Researcher: The target is a DUF3106 domain-containing protein.

Target sequence: MSTMTRTTRLLLTLLLCASPCAALWAQDRPPGPPPGPPPHDGPGPRGAETPMPEWDTLSAQQRQVLIDALRERWNDAPDERPRMFRHARRWLDMTPEQRKQAKAGMDRFRNMSPEQRREAKALFERMRTLSPQQRNELQQRWQKMSPAERSAWLRAHPPVDD

Starting minibinder: MSVLEKLKEKAKGMDEDDIKIALSVAKSIFDRFFPKPEGEEDKEKKLVKFAADILYYLLFSPFFF

Modelled complex:
Amino acid sequence: MSTMTRTTRLLLTLLLCASPCAALWAQDRPPGPPPGPPPHDGPGPRGAETPMPEWDTLSAQQRQVLIDALRERWNDAPDERPRMFRHARRWLDMTPEQRKQAKAGMDRFRNMSPEQRREAKALFERMRTLSPQQRNELQQRWQKMSPAERSAWLRAHPPVDD
Amino acid sequence: MSVLEKLKEKAKGMDEDDIKIALSVAKSIFDRFFPKPEGEEDKEKKLVKFAADILYYLLFSPFFF
């Protein structure tokens, strides 16, 4: 709210006053500045990200950023839509204790190395396309693969999104 | 109680096929990720926990990233 006042104050002043001088400021906006998180009202260093509030305290524009990112992800993955919707419903149906367990598990998995996460993801995605017997066979083969064989397999079966 | 049944209870409400797949992935990679279990009971506890972590990450990551 307070940080929006400076940038919004300039834009709102232009709109509210309808001044020709204020219109000249809007017309001179430079094209395509590089994307980057500029400091607003002097937030702390980027190494310590500024905390963000709960959903209902976000501005409408901030909520729209989150919605638009989800919309794009939804539209880019038509084969995943039923799965994504089913998972969203499950999250909303979980108890607070189940959500706590899920968050803890996601945090532990996120703290694995990128290579370990990629390996687990690739196996999961491939096994979803296999029969139970084929999954068991891949499981047994995987345990016997050399590092070179695993690397070759991962090149042949890359996970979606990394 | 089997590892699968322990996992189903820990992941109550999740799709059973996804639970089984997560367990298969966990079993495939467990020994490299956890090379020093302190006995079979400790191995089973860690395997159930690891499979649950895989399940939750892969099911919910599309919505939180």

Modeller: All the structures and binding outcomes here are computed predictions, not measurements.

Researcher: What happens if the binder takes I21L, S28Y and F65E?

Modeller: The design is expected to hurt badly, and has no reliable pose. Originally, binder Ile21 lies against target Phe124, Met127, Arg128 and Arg135, Ser28 against target Gln139 and Trp142, and Phe65 makes a backbone hydrogen bond to target Arg73. Tyrosine may overcrowd the serine's site, but any of the mutations could be responsible. The starting design remains the incumbent.

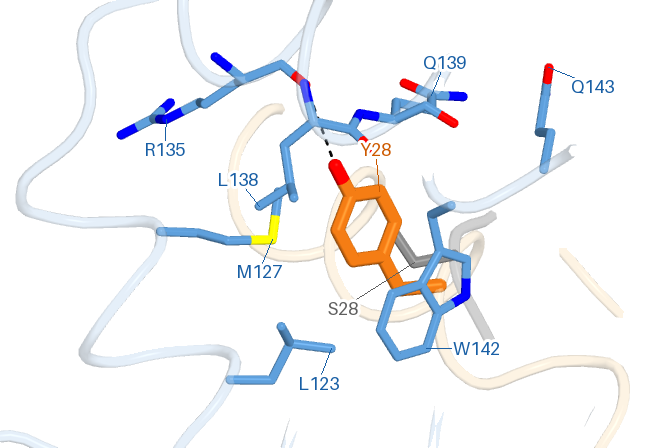
S28Y near target Met127, Gln139 and Trp142, with the old side chain gray, the new one orange and target residues blue. Throughout, dashed lines are the polar contacts of just the one model drawn; the text follows the consensus of the predictions, so the two can differ.

Researcher: And D17E with S24L, both in the binder's helix 2?

Modeller: The predicted effect is neutral, so neither is kept. Glu17 preserves the aspartate's salt bridge to target Arg135. Leu24 reaches beyond the serine's partner, target Met127, to Arg135 and Gln139, while binder Ser28 loses Gln139. There seems to be room for longer side chains, but no net reward.

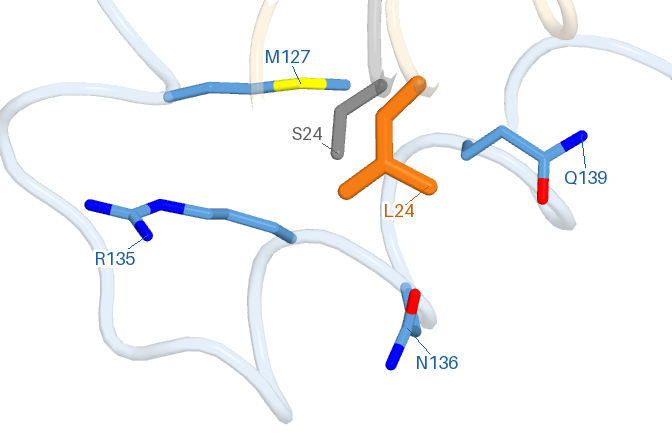
S24L beside target Met127, Arg135 and Gln139.

Researcher: What about M14E, L58M and F60Y?

Modeller: These are expected to help, and together they make the new incumbent. In a binder loop, Glu14 trades methionine's contact with target Met94 for a salt bridge to Arg90. In helix 3, Met58 retains leucine's partners, target Lys121 and Phe124. Tyr60 still touches target Trp91 and Met94, and exchanges Arg90 for His87 and Met106. Charge pairing and a ring with a polar tip plausibly suit this partly basic, partly hydrophobic surface, though the credit can't be divided.

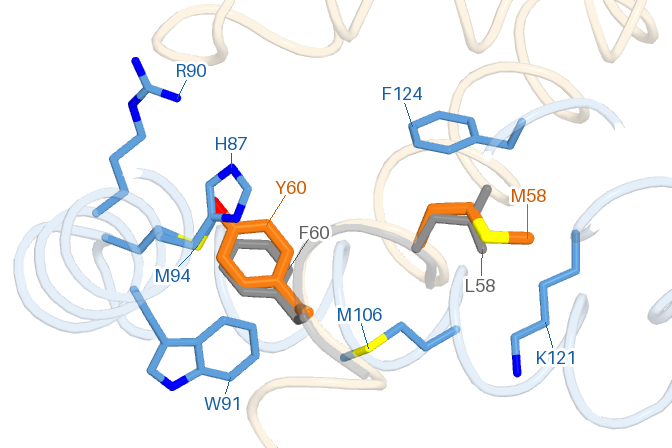
F60Y and L58M among target His87, Trp91, Met94, Met106, Lys121 and Phe124.

Researcher: Suppose that design takes F50I, Y56R and M58W in helix 3.

Modeller: It is expected to be a weaker binder, so the incumbent stays. Ile50 loses phenylalanine's contact with target Met112. Arg56 touches target Ala102, as tyrosine does, but brings a positive charge near Arg108. Trp58 keeps target Phe124 and swaps Lys121 for Arg83. Lost packing and charge repulsion are both plausible costs.

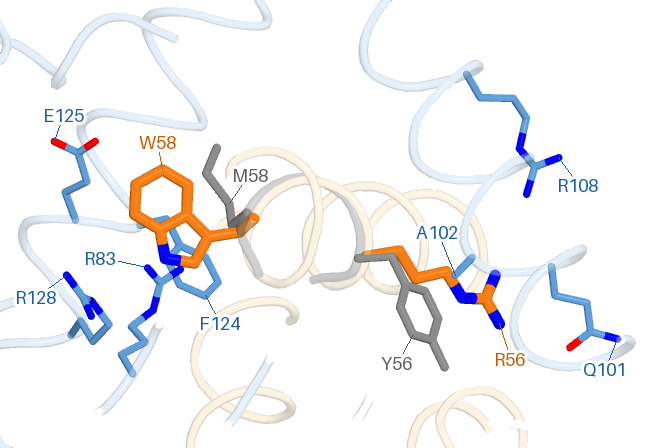
M58W and Y56R with target Arg83, Ala102, Arg108 and Phe124.

Researcher: How do D18E and F63L fare?

Modeller: The pair is predicted to be helpful and is carried forward into the incumbent. Binder Asp18 pairs with target Arg83, whereas the longer Glu18 forms a salt bridge with Arg86 and a hydrogen bond with His87. Leu63 keeps the ring's contact with target Ala88 and adds His87. Both now engage the same target helix, which may explain the gain.

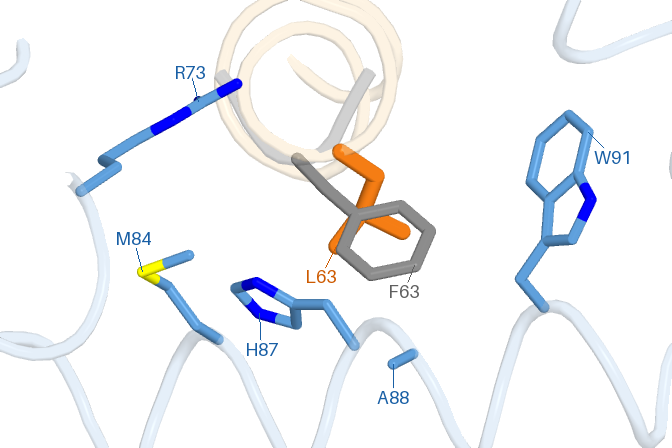
F63L beside target Met84, His87, Ala88 and Trp91.

Researcher: What do E14T, F33M and Y56F do?

Modeller: They are predicted to be harmless but no improvement, and are not kept. Thr14 gives up the salt bridge to target Arg90, but binder Glu18 picks one up, perhaps compensating. Met33 adds target Met112 to phenylalanine's contact with Gln116. Phe56 still rests on target Ala102, suggesting that tyrosine's hydroxyl contributes little there.

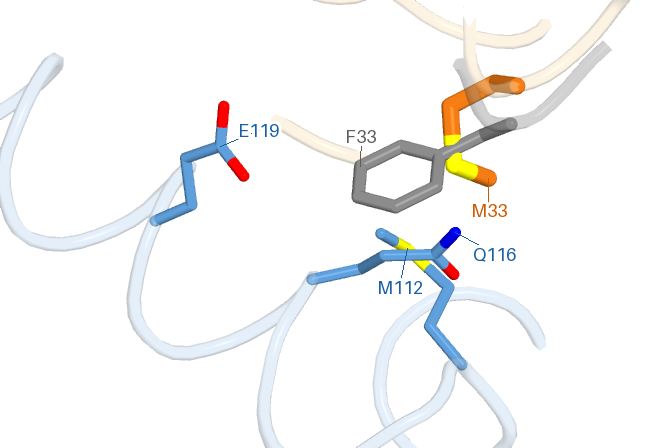
F33M near target Met112, Gln116 and Glu119.

Researcher: And G13L, F33Q and F64W?

Modeller: The predicted effect is negative, and the incumbent stands. Leu13 presses on target Arg90, which glycine only grazes. Gln33 turns packing against target Gln116 into a hydrogen bond, and Trp64 adds target Lys103 to phenylalanine's Trp91 and Met106. However, Arg90 loses its backbone hydrogen bond with binder Lys12 and its salt bridge with Glu14. Replacing the flexible glycine may disturb that loop.

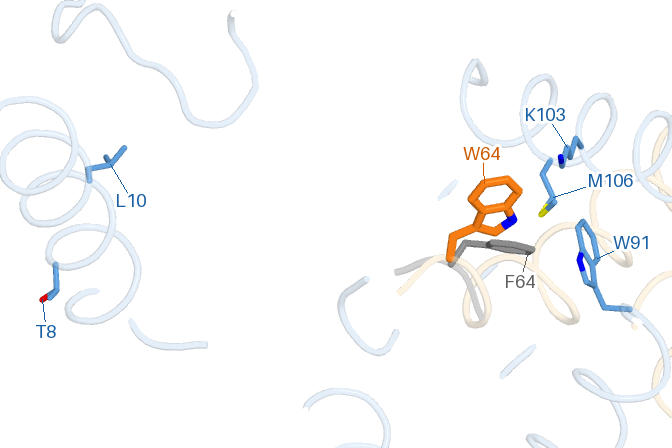
F64W with target Trp91, Lys103 and Met106.

Researcher: Take I29W, F50K and F65M.

Modeller: These are expected to hurt a great deal, leaving no dependable pose and no reason to keep them. In the incumbent, binder Ile29 touches target Ala120 and Trp142, Phe50 touches Met112, and the terminal Phe65 touches Ala69, Leu70 and Arg73. Tryptophan may be too bulky and lysine ill suited to a hydrophobic partner, but the cause is unresolved.

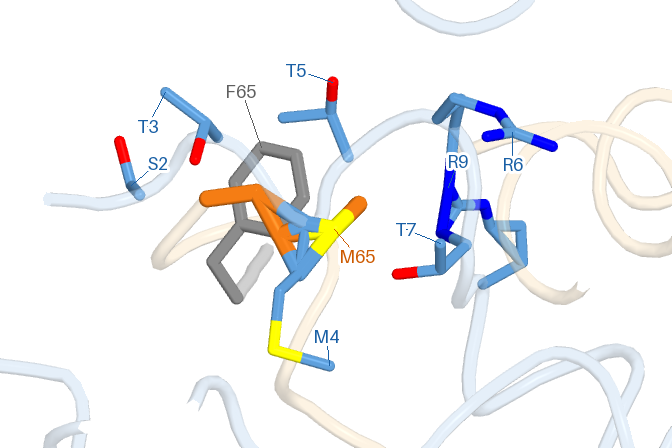
F65M with target residues Ser2 to Thr7 and Arg9.

Researcher: What of R32V with F64Y?

Modeller: This is expected to be a much weaker binder, and is dropped. Arg32, in the binder's helix 2, forms a salt bridge with target Glu119 and lies against Arg150 despite their like charges. Valine loses the bridge and only skims Gln116 and Arg150. The binder shifts, and Tyr64 meets target Arg83 and His87 instead of Trp91 and Met106. Either loss could unseat it.

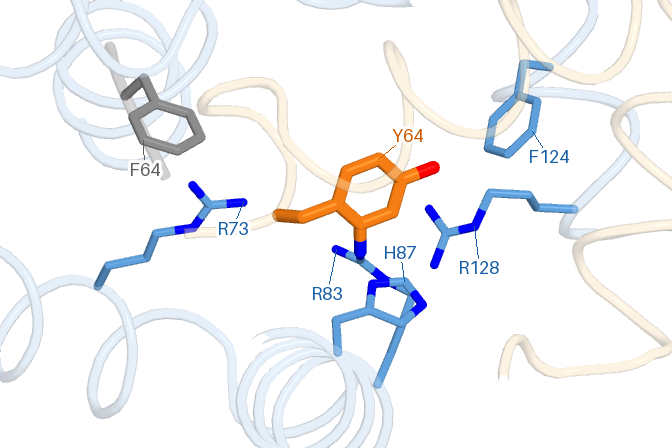
F64Y near target Arg73, Arg83 and His87, with the old binder laid onto the new pose.

Researcher: How about S28L, R32Q and Y60H?

Modeller: The predicted effect is strongly negative, so nothing carries forward. Leu28 adds target Leu123 and Met127 to the serine's Gln139 and Trp142, but the binder moves and its Lys27 loses target Gln139 and Gln143. Gln32 offers target Glu119 a hydrogen bond in place of a salt bridge. The smaller His60 keeps target Arg90 and Met94 but loses His87, Trp91 and Met106. The leucine's extra packing apparently cannot offset all this.

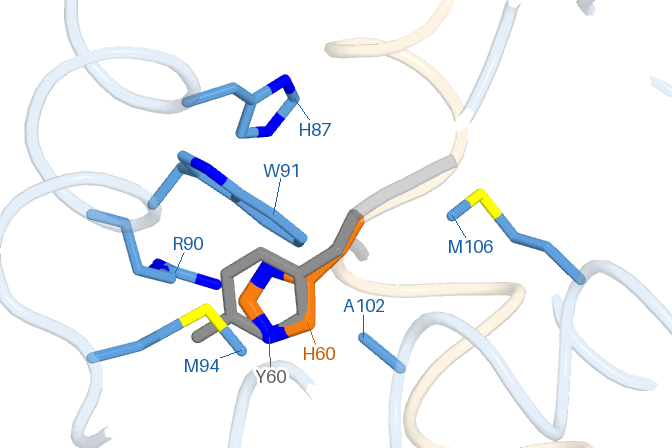
Y60H among target His87, Arg90, Trp91, Met94 and Met106.

Researcher: And the neighbouring mutations I21V and A22V?

Modeller: They are predicted to be harmful, and are discarded. Val21 keeps isoleucine's partners, target Phe124, Met127, Arg128 and Arg135, while Val22 contacts Phe124 more fully than alanine. Those contacts don't explain the decline. Elsewhere, binder Asp17 loses its bridge to target Arg135 and Ile29 loses Trp142, so helix 2 may sit less well.

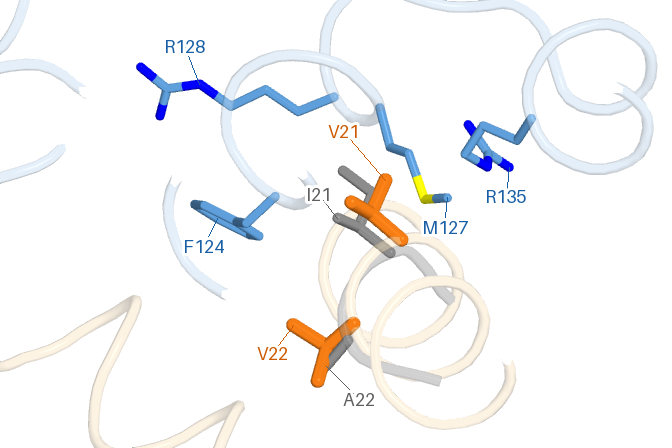
I21V and A22V against target Phe124, Met127, Arg128 and Arg135.

Researcher: What happens with D17Y, R32Y and K49F?

Modeller: They are expected to hurt severely, and the incumbent holds. The tyrosines remove the salt bridges to target Arg135 and Glu119. Instead, Tyr17 hydrogen-bonds to the backbone of target Arg128, and Tyr32 to Gln116. With the pose altered, Phe49 leaves the lysine's like-charged neighbour, target Arg108, for target Trp25, Arg29 and Pro30. These new contacts seem a poor exchange for charge pairing.

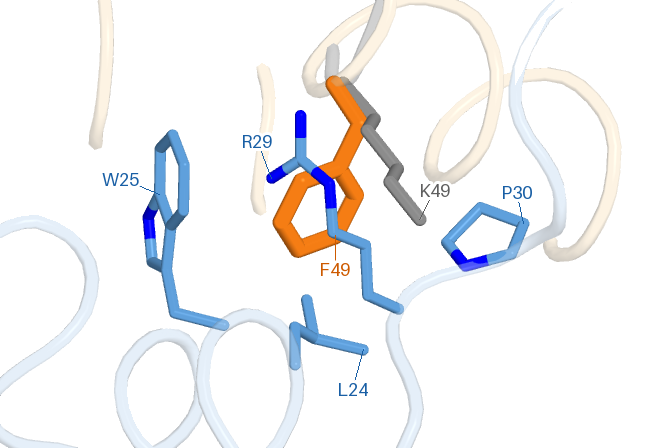
K49F near target Trp25, Arg29 and Pro30, with the old binder laid onto the new pose.

Researcher: Consider R32A with M58V.

Modeller: A far weaker binder is expected, so both are set aside. Ala32 has no lasting target contact, forfeiting the bridge to Glu119. Val58 touches target Phe124 but no longer Lys121, and the binder changes position. Both side chains are probably too short to reach their former partners.

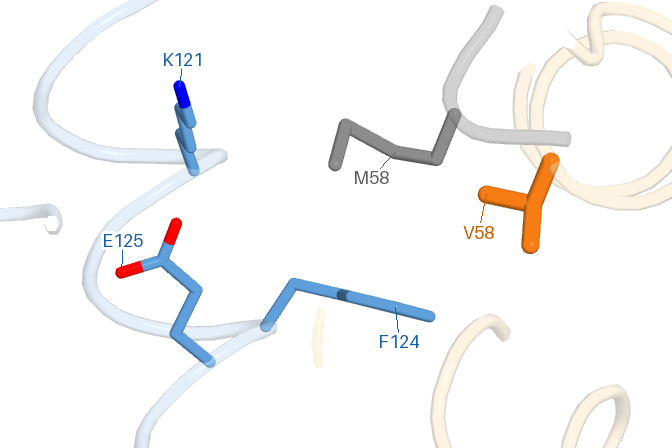
M58V beside target Lys121, Phe124 and Glu125.

Researcher: And V25A with R32W in helix 2?

Modeller: The pair is predicted to be very harmful and isn't kept. Ala25 retains target Phe124 but loses valine's contacts with Ala120 and Leu123, perhaps leaving a hydrophobic gap. Trp32 lies against target Glu119 and Trp142, yet has no charge to pair with the glutamate. The binder shifts, and its Asp17 loses the bridge to target Arg135.

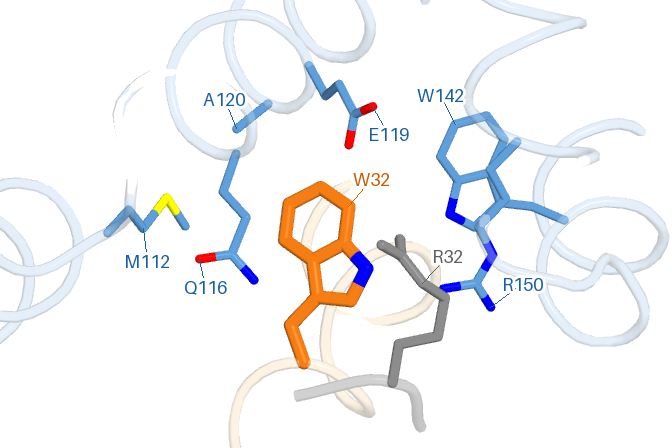
R32W near target Glu119, Trp142 and Arg150, with the old binder laid onto the new pose.

Researcher: What about S28G, R32A and F50L?

Modeller: The predicted effect is heavily negative, with no trustworthy pose, so the incumbent stays. The mutations trim side chains that meet target Gln139 and Trp142, Glu119, and Met112, respectively. Glycine may also loosen the binder's helix 2. R32A fares badly with different companions too, which makes it a suspect without isolating it.

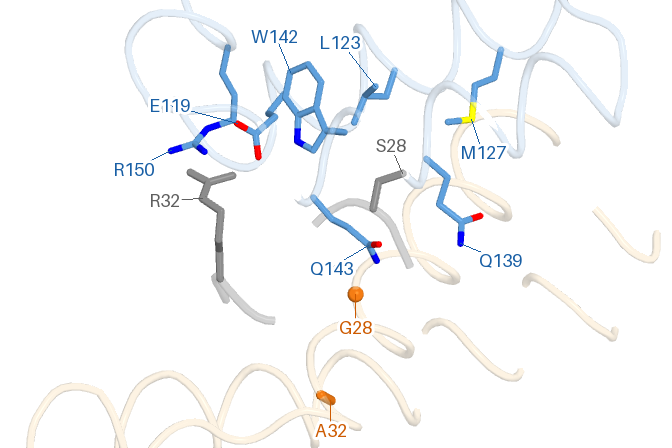
R32A and S28G near target Glu119, Gln139, Trp142 and Arg150, with the variant laid onto the earlier pose.

Researcher: How do E14A, I54T and Y57L compare?

Modeller: They are expected to hurt greatly, and are dropped. Ala14 loses the bridge to target Arg90, and the polar Thr54 loses isoleucine's contact with Phe109. Leu57 keeps target Phe109 but not tyrosine's Met106 and Lys121, and the binder moves. Since an earlier design tolerates losing Glu14, the thinner packing along helix 3 is the likelier cause.

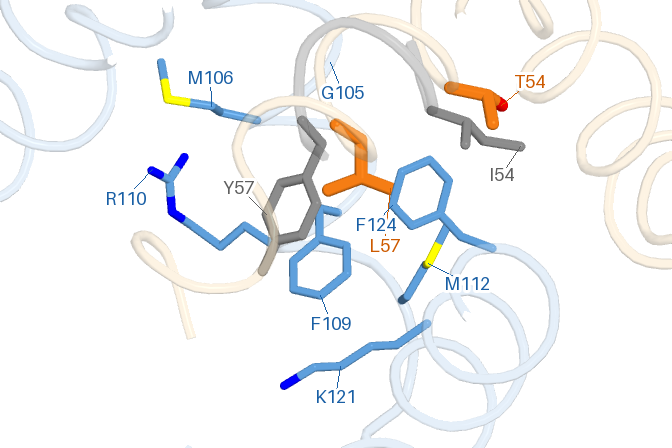
Y57L and I54T with target Met106, Phe109 and Lys121.

Researcher: And K12E, A22F and F64L?

Modeller: This design is expected to bind far more weakly, has no convincing pose, and is set aside. Binder Lys12 bonds to target Arg90 through its backbone, so the effect of reversing its charge is unclear. Phe22 might crowd target Phe124, which alanine just brushes, and Leu64 may cover target Trp91 and Met106 less well than phenylalanine.

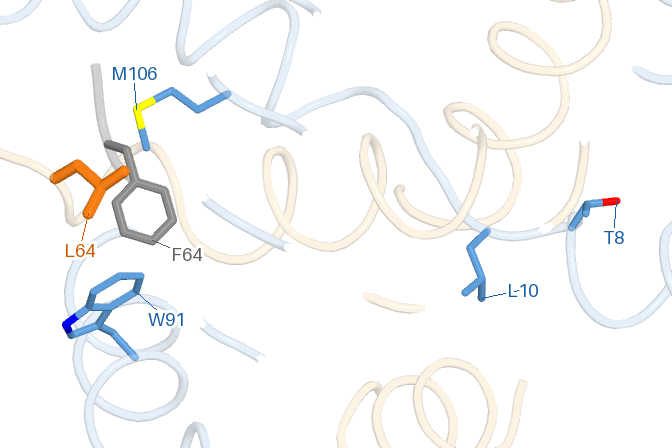
F64L near target Trp91 and Met106.

Researcher: What do V25P and S61N do?

Modeller: They are predicted to be highly harmful, with no reliable placement of the binder, and are not kept. Val25 sits against target Ala120, Leu123 and Phe124, whereas Ser61 has only glancing contact with target Met106 and Arg110. Proline lacks the backbone hydrogen a helix needs, so a distorted helix 2 is plausible, though Asn61 may contribute.

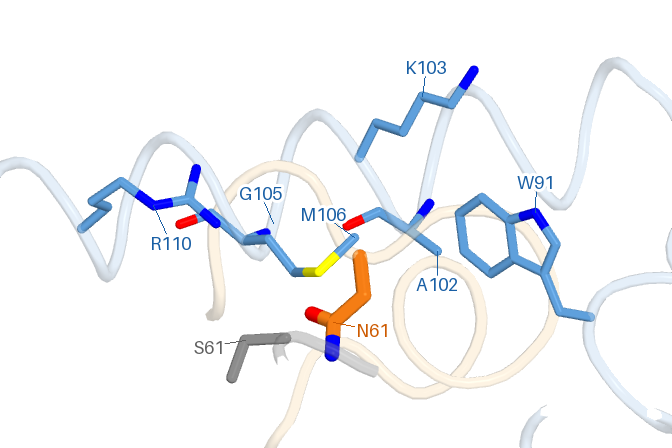
S61N near target Met106 and Arg110, with the variant laid onto the earlier pose.

Researcher: And A22V, I29F and Y56A?

Modeller: The predicted effect is sharply negative, again without a dependable pose, so the incumbent is unchanged. Val22 adds bulk by target Phe124, Phe29 puts a ring where isoleucine meets Ala120 and Trp142, and Ala56 removes the ring resting on Ala102. A22V still allows a pose in an earlier design, which casts suspicion on the other mutations.

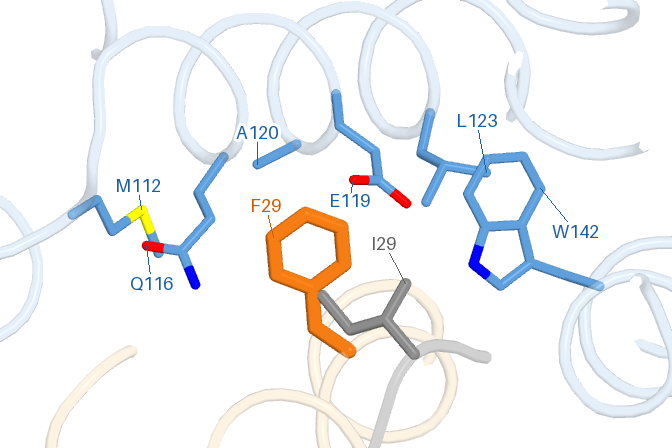
I29F near target Ala120, Leu123 and Trp142.

Researcher: Which design is best overall?

Modeller: The one carrying M14E, D18E, L58M, F60Y and F63L. It is predicted to be a far stronger binder than the starting design, with a confidently modelled interface.

Final sequence: MSVLEKLKEKAKGEDEDEIKIALSVAKSIFDRFFPKPEGEEDKEKKLVKFAADILYYMLYSPLFF

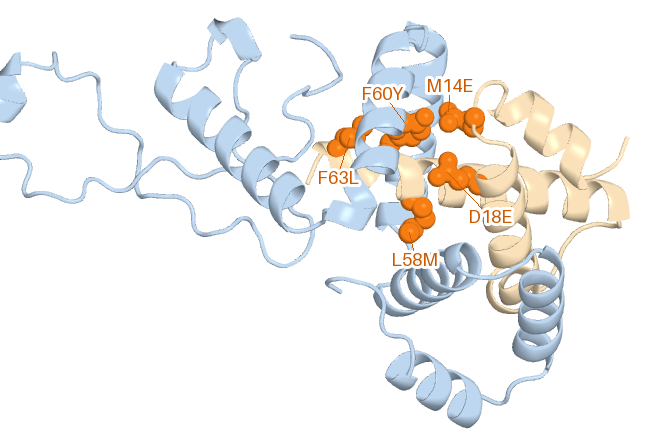
The final complex, with the target pale blue, the binder pale orange and side chains that differ from the start as orange spheres.

Researcher: What does this target want from a binder?

Modeller: The predictions favor hydrophobic packing along binder helices 2 and 3, supported by matched charges. Because mutations come in groups, each preference is an inference.

On helix 2, they favor aliphatic Ile21, Val25 and Ile29 against the target surface running from Ala120 through Phe124 and Met127 to Trp142, with small residues at binder positions 22 and 28. On helix 3, they favor Phe50 on target Met112, Ile54 and Tyr57 on Phe109, Met58 reaching Lys121 and Phe124, Leu63 by His87 and Ala88, and aromatic Tyr60 and Phe64 on Trp91 and Met106.

For charge, they favor acidic residues at binder positions 14, 17 and 18, facing target Arg90, Arg135 and Arg86, although Glu14 appears replaceable. The most consistent signal is binder Arg32 opposite target Glu119, as every design replacing it is predicted to be far weaker.

The predictions argue against aromatic rings at binder position 29, proline or glycine within helix 2, bulk at loop position 13, added positive charge near target Arg108, and shrinking the central hydrophobic side chains. Extra contacts alone do not signal a better design, especially when they come with a shifted pose or lost salt bridges.